# Designing a minibinder against a cupin domain

A tryptophan, flanked by a valine and an alanine, lies in a strand at the centre of this site. It belongs to a cupin domain-containing protein from Alphaproteobacteria.

Target sequence: MSDMERRSAFALGLAAVAFATPRAAEAQADNQGREIGPGVRQVDLGERESVLPAYKRLRMRDVVIQPGAATPDRAKMNDMLCHMTEGELAVRQNDNHFTVRKGDVWACAKGNTTEGTKNNGGTVAVMRIIDLLPG

Starting binder, 86 residues: SEEEEMLAALRKELEAAFAETPKSDFDALLKKIAAIVEKLFAKPMSDEARISGAAELLKILKEFGEPGFTFVVTGDGTLEFMRSKQ

Computed backbone of the complex, before any changes:
């Protein structure tokens, strides 16, 4: 138990970086974001040095998808972790179709994942993306 | 911590599952991986723990060259695997 206490700081650091909005006050003030498609807005949340050994930097962004709006099928340029923070999305990842709901986490792999999403619900959906960057 | 121990066990058990199961036997791999996750993540998990678990799983899947897997870690800690078709 005591040996794991030193590693607890590392685990908390990993989780804090992955979840924390690095500049929450700045990100909240810049809630305008930018439209990246009809009914789809991206809000940049900042970039940090990675605590994940395989990656050099982590970048966080919210993709805000209005009811009925979709993101197109696109090949991914970097590894990503995706976290539903509000609402739900229909996801097409390669040939798989599945639904993600608040709290669900999934991933995209550079070079192996083409993914698009659709908000078939009646409320706004928010997909928080953690870009996993090699450098 | 309990999370550090679970993540270490997750990696160890997944590495063993990949070592003992032919990569072409996707159904056997899916069953083993699902059983490992269900056993290790039987307790409620924080958002941070789900993110950390997903990151470790993605890393392991890439190390073993299995690009055909799609997975979701649900809010209750269940792991759903889906097989990519061509």

All structures and binding outcomes here were computed, not measured.

Initially, the binder's strand 1 hydrogen-bonded to the backbone of target V105, while helix 3 lay against target H83, V105 and A107. Each step modified the incumbent, the best design so far.

## Step 1

According to the structural model, A8→E, G65→D and M82→F left binding about the same. Binder positions 8 (helix 1) and 65 (loop) made no steady contact either way. In another loop, F82 kept methionine's contact with target F98 and added N96, without net benefit. The starting design stayed.

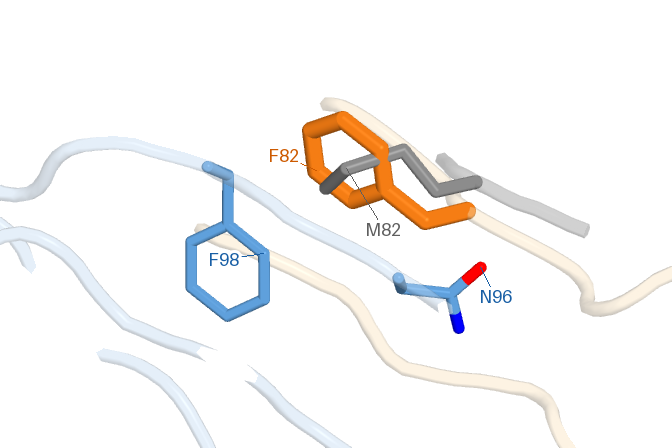
M82→F near target N96 and F98, with the old side chain gray, the new one orange and target residues blue. Throughout, dashed lines are the polar contacts of just the one model drawn; some don't hold up in repeat predictions, and the text doesn't count them.

## Step 2

E5→Y, E48→L and T70→K were predicted to leave the binder binding far less tightly, and were discarded. Binder E5 (helix 1) had no steady contact, E48 (helix 3) had touched target A15 and F19, and loop residue T70 had hydrogen-bonded to target Q93 and N96. Lysine may fit poorly where a short hydroxyl side chain served, but the new complex was too uncertain to assign blame.

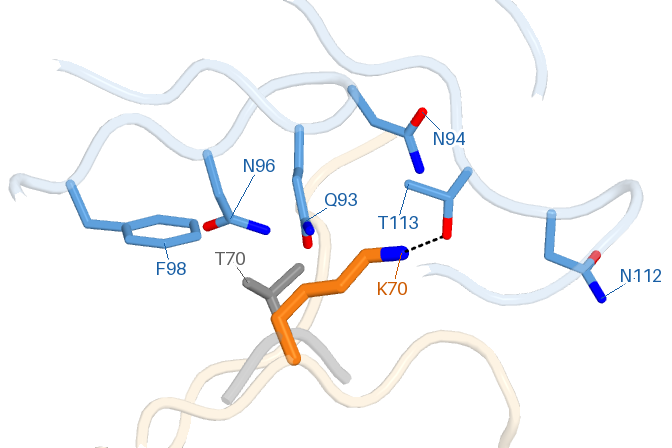
T70→K near target Q93, N96 and F98.

## Step 3

For S84→D, the predicted change in binding was a decrease. This loop serine had only grazed target N96, and the variant could not be placed reliably, so the contacts offered no explanation. Serine stayed.

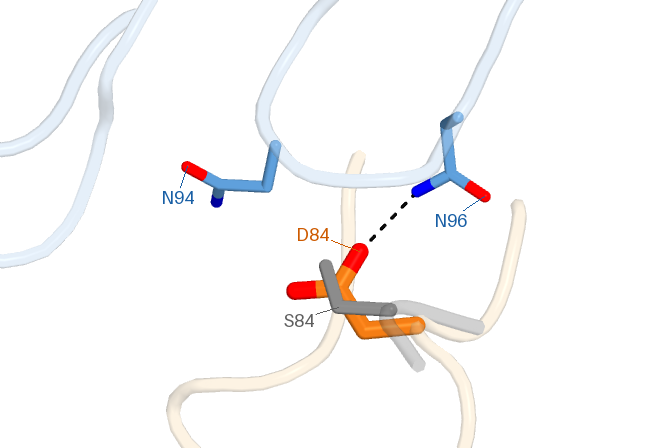
S84→D near target N94 and N96.

## Step 4

When I51→L entered the incumbent, predicted binding declined. In helix 3, binder I51 had rested against target F19, H83, V105 and I130. The leucine complex was uncertain, but since these isomers differ only in branching, shape seemingly mattered here. Isoleucine stayed.

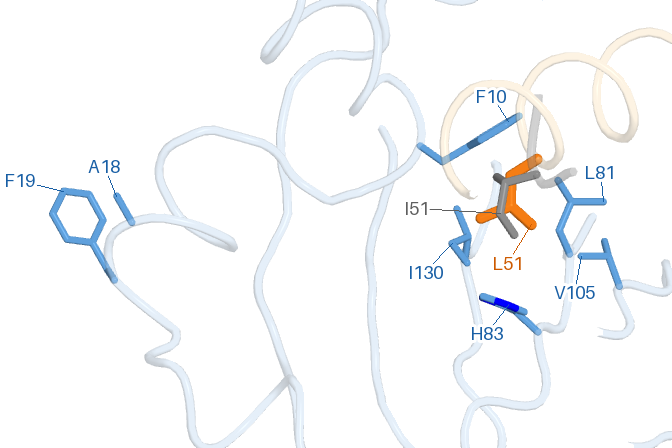
I51→L among target F19, H83, V105 and I130.

## Step 5

In the model, K59→L, V73→I and G75→A greatly increased binding, giving a new incumbent. Binder L59 (helix 3) reached target Y55, where lysine had no steady partner. I73 preserved strand 1's backbone bond to target V105, and loop residue A75 kept its bond to target D104 while adding contact with G103. Extra nonpolar packing plausibly helped, though no substitution was isolated.

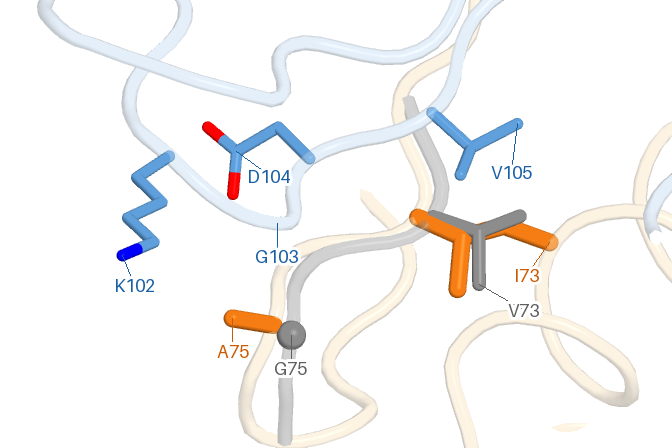
G75→A and V73→I beside target G103, D104 and V105.

## Step 6

With E4→K, A75→L and S84→D, the binder was expected to bind about as tightly, so the incumbent stood. Binder K4 (helix 1) found target F10, L75 merely repeated alanine's contacts, and D84 traded a hydrogen bond to target D95 for bonds to N94 and N96. The earlier cost of aspartate was either context-dependent or masked here.

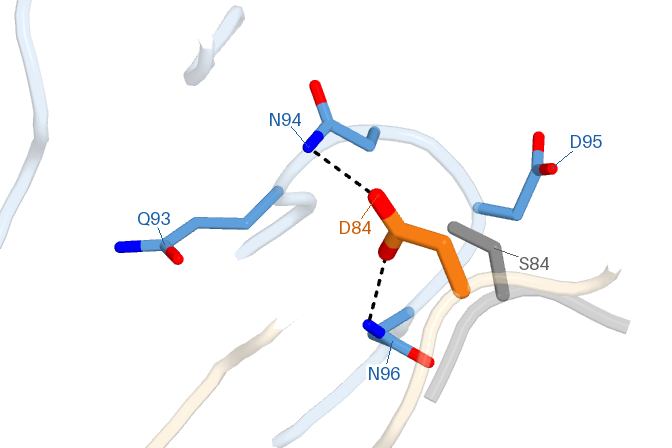
S84→D near target N94, D95 and N96.

## Step 7

For A54→M, L58→M and K85→A, the computed change was a large decrease in binding, and none was kept. In helix 3, M54 reached target V105, W106 and A107, while M58 exchanged target A109 for D79 and L81. Loop residue A85 settled against target D95. Despite the added contacts, the methionines may have crowded the helix against the target's strands.

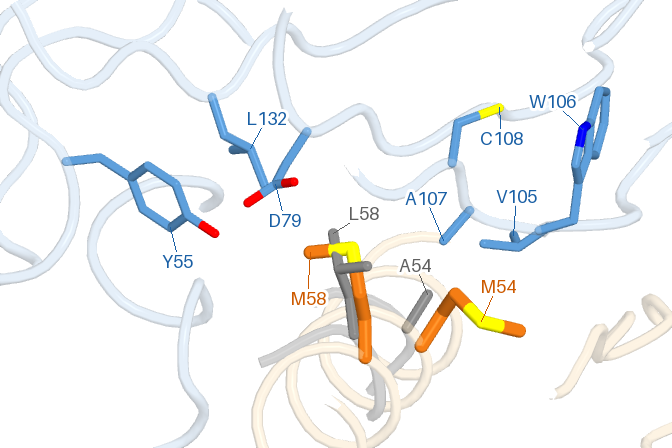
L58→M and A54→M near target D79, V105, W106 and A107.

## Step 8

With L58→S introduced, predicted binding fell sharply. Leucine had covered target A107 and A109, whereas serine scarcely reached A107. The binder shifted, its I51 leaving target H83 and its K62 leaving target D79. Leucine's nonpolar bulk apparently helped seat helix 3, and it was retained.

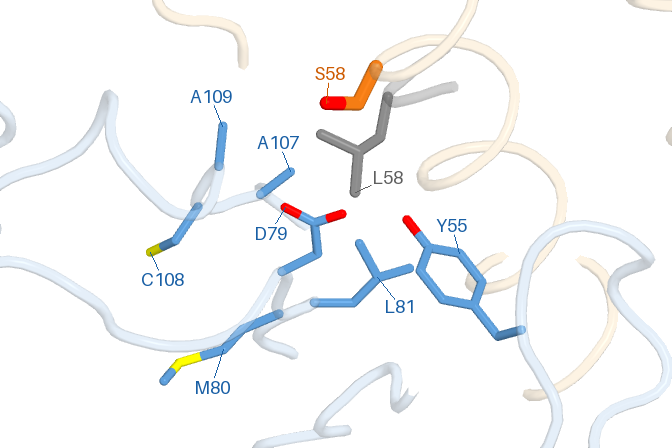
L58→S near target D79, A107 and A109.

## Step 9

According to the model, I51→T, S52→V and R83→Y greatly decreased binding, and were dropped. Binder T51 lost isoleucine's packing against target F19, H83 and V105, although neighbouring V52 gained target A11, L14 and A15. Loop position 83 brushed target N96 either way. Putting a smaller, polar residue on a largely nonpolar patch was one plausible cause.

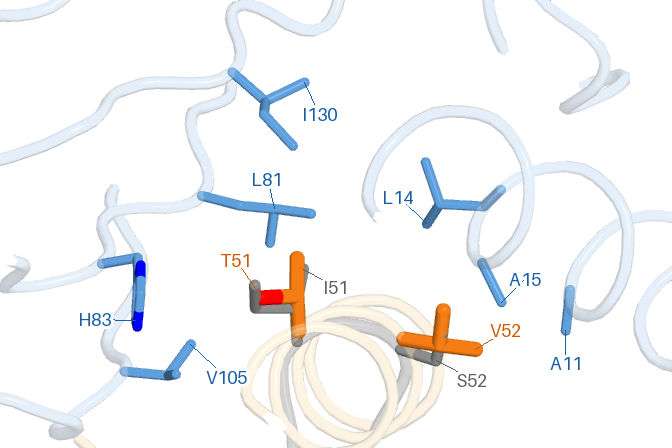
I51→T and S52→V near target A11, A15, H83 and V105.

## Step 10

With E66→L, the binder was predicted to bind more tightly, and the substitution joined the incumbent. Neither residue at this loop position steadily touched the target, so the effect was presumably indirect. The binder repositioned: its L7, I51 and A54 gained target L52, I130 and L81 respectively, while its L59 left target Y55 and its T70 left target N96.

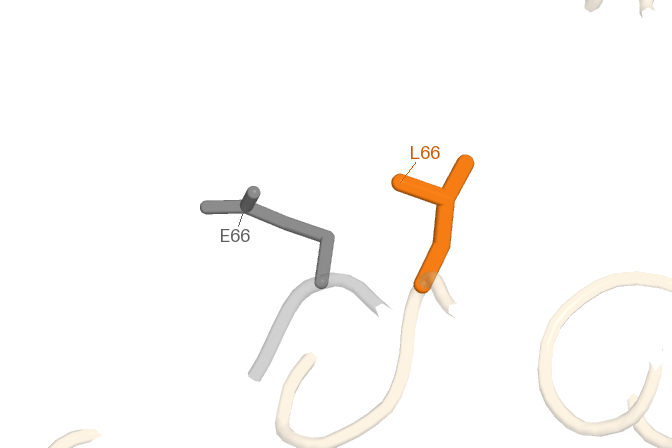
E66→L, with the old binder laid onto the new pose and no target residue close enough to draw.

## Step 11

The predicted effect of L58→I, L59→Q and R83→M was a large loss of binding, so the incumbent remained. Binder I58 exchanged target A107 for L132, and Q59 added a hydrogen bond to the backbone of target A54. M83 lost arginine's backbone bond to target N96. Binder I51 also left target V105 and I130, suggesting a poorly seated helix.

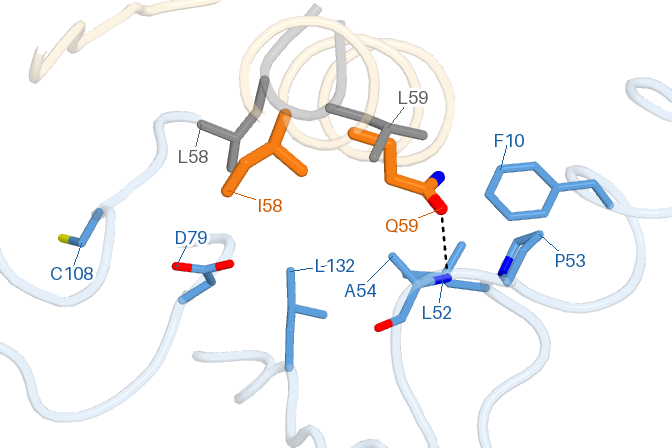
L58→I and L59→Q near target A54, D79 and L132, with the old binder laid onto the new pose.

## Step 12

When I51→S, A54→L and V72→T were introduced, modelled binding declined steeply, and all were rejected. Binder S51 lost target H83 and V105, while L54 added V105. In strand 1, T72 kept target W106 but lost F98. Hydroxyls probably replaced nonpolar packing poorly, though the extra bulk at 54 may also have hurt.

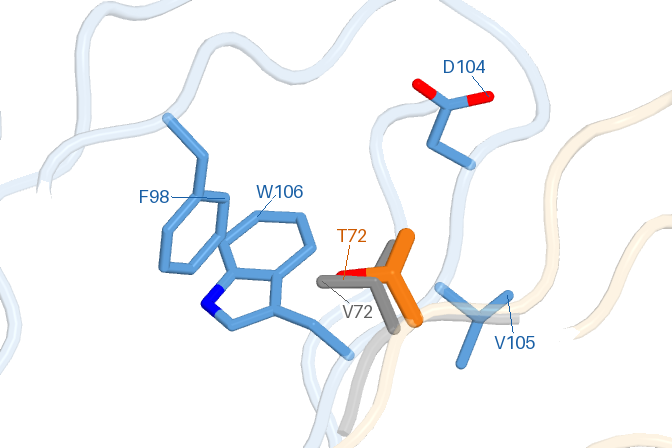
V72→T near target F98 and W106.

## Step 13

The model indicated that L40→Q, S52→A and F69→L increased binding, and all were carried forward. Binder positions 40 (helix 2) and 69 (loop) had no steady target contact before or after, and 52 remained marginal. Elsewhere, binder L59 regained target Y55, and binder T70 packed against target A107 and C108. The substituted residues' own contacts did not explain the gain.

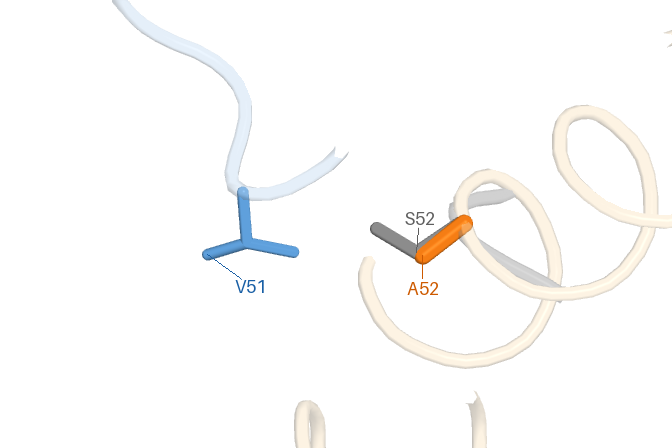
S52→A near target V51.

## Step 14

R83→A was predicted to leave the binder binding much less tightly, so arginine stayed. Both residues only skimmed target N96, yet binder A54 lost target L81 and binder T70 lost its packing on target A107. Arginine may have supported the binder's own conformation, which target contacts cannot establish.

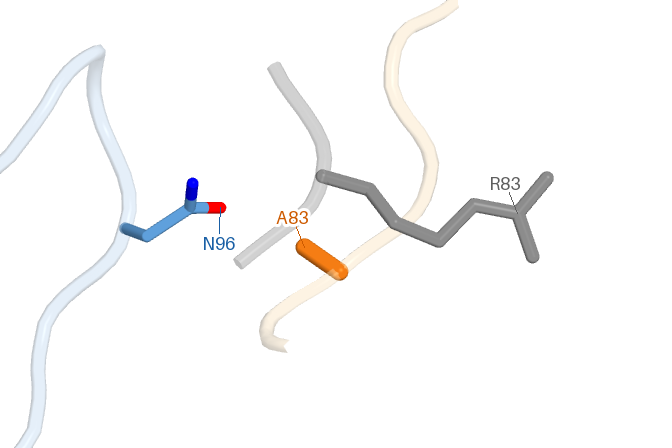
R83→A near target N96, with the old binder laid onto the new pose.

## Step 15

For E4→Y, L59→I and G68→A, the computed change in binding was a decrease, leaving the incumbent in place. Binder Y4 touched target S8 and L12 instead of V51. I59 kept target Y55 but exchanged target A54 for L52, and loop residue A68 met target N112. Binder A54 lost target L81, perhaps reflecting a looser helix fit.

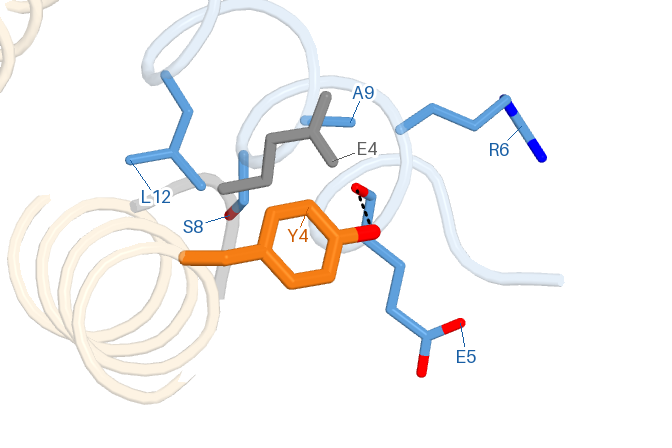
E4→Y near target S8 and L12, with the old binder laid onto the new pose.

## Step 16

Once E4→R, D47→R and F71→V were introduced, predicted binding dropped heavily, and they were set aside. Binder R4 lost target V51, while R47 (helix 3) still touched target H83. In strand 1, V71 lost phenylalanine's packing and backbone bond with target A107, and the binder shifted. Weakened strand pairing was a likely contributor.

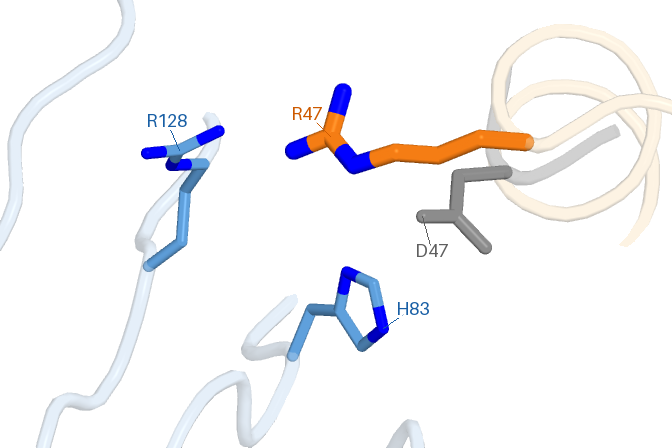
D47→R near target H83 and R128.

## Step 17

According to the model, E3→R, G68→A and I73→V decreased binding, and none was adopted. Binder positions 3 (helix 1) and 68 made at most glancing contacts, and V73 kept the backbone bond to target V105. The binder moved, its T70 leaving target A107 and C108, but the contacts identified no single cause.

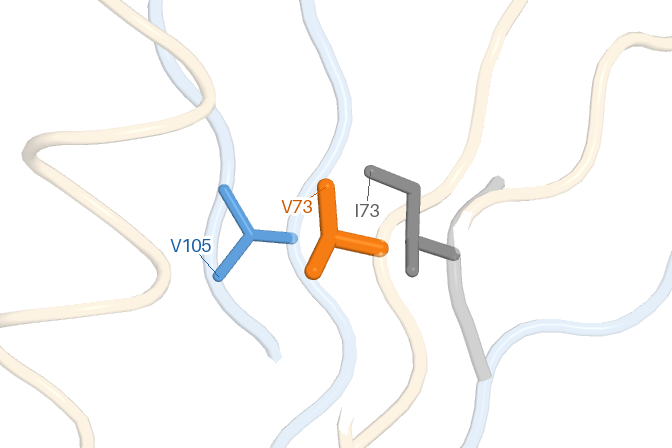
I73→V beside target V105, with the old binder laid onto the new pose.

## Step 18

E48→S, E56→D and L59→V were expected to leave the binder binding far less tightly, and were rejected. Each shortened a helix 3 side chain. Binder S48 lost the salt bridge to target R48 and touched target V17 and A18 instead. D56 lost target L52, and V59 hardly reached target Y55. Reach seemingly mattered along this face.

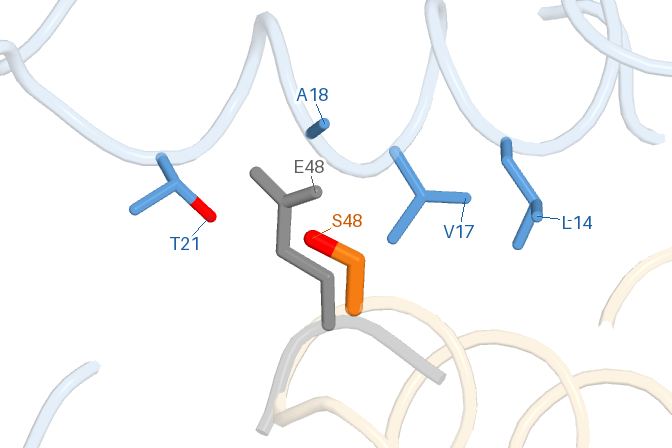
E48→S near target V17 and A18.

## What this target wants

The best design came from step 13 and was predicted to bind far better than the start, with a confidently modelled interface. It carried L40→Q, S52→A, K59→L, E66→L, F69→L, V73→I and G75→A.

Final sequence: SEEEEMLAALRKELEAAFAETPKSDFDALLKKIAAIVEKQFAKPMSDEARIAGAAELLLILKEFGLPGLTFVITADGTLEFMRSKQ

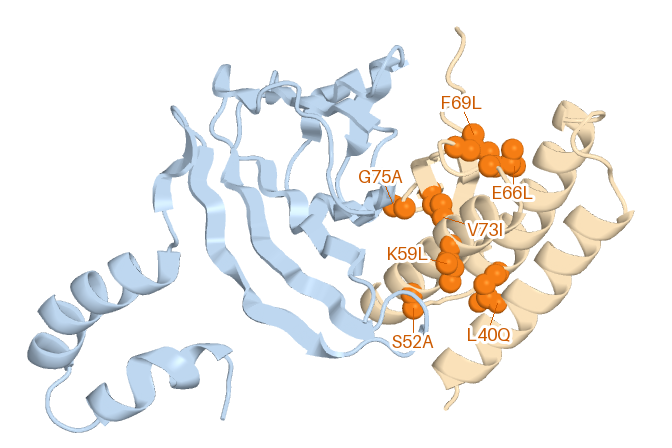
The final complex, with the target pale blue, the binder pale orange and side chains differing from the start as orange spheres.

The predictions favor a paired strand backed by a closely fitted helix. Binder F71 and I73 made backbone bonds to target A107 and V105, and A75 bonded to target D104. Nonpolar V72 covered target F98 and W106, while the small, polar T70 hydrogen-bonded to target Q93.

On helix 3, they favor isoleucine at 51 against target H83 and V105, a small residue at 54 against target L81, leucine at 58 against target A107, and leucine at 59 against target Y55. Salt bridges flanked this core, from binder E48 to target R48 and from binder K62 to target D79. The predictions also favor L66 and R83 in the binder's loops, despite little direct contact.

They argue most directly against I51→L, L58→S and R83→A, each tested alone. Evidence from combined substitutions also discourages polar residues at 51 or 72, bulk at 54, and shorter side chains at 48, 59 or 71.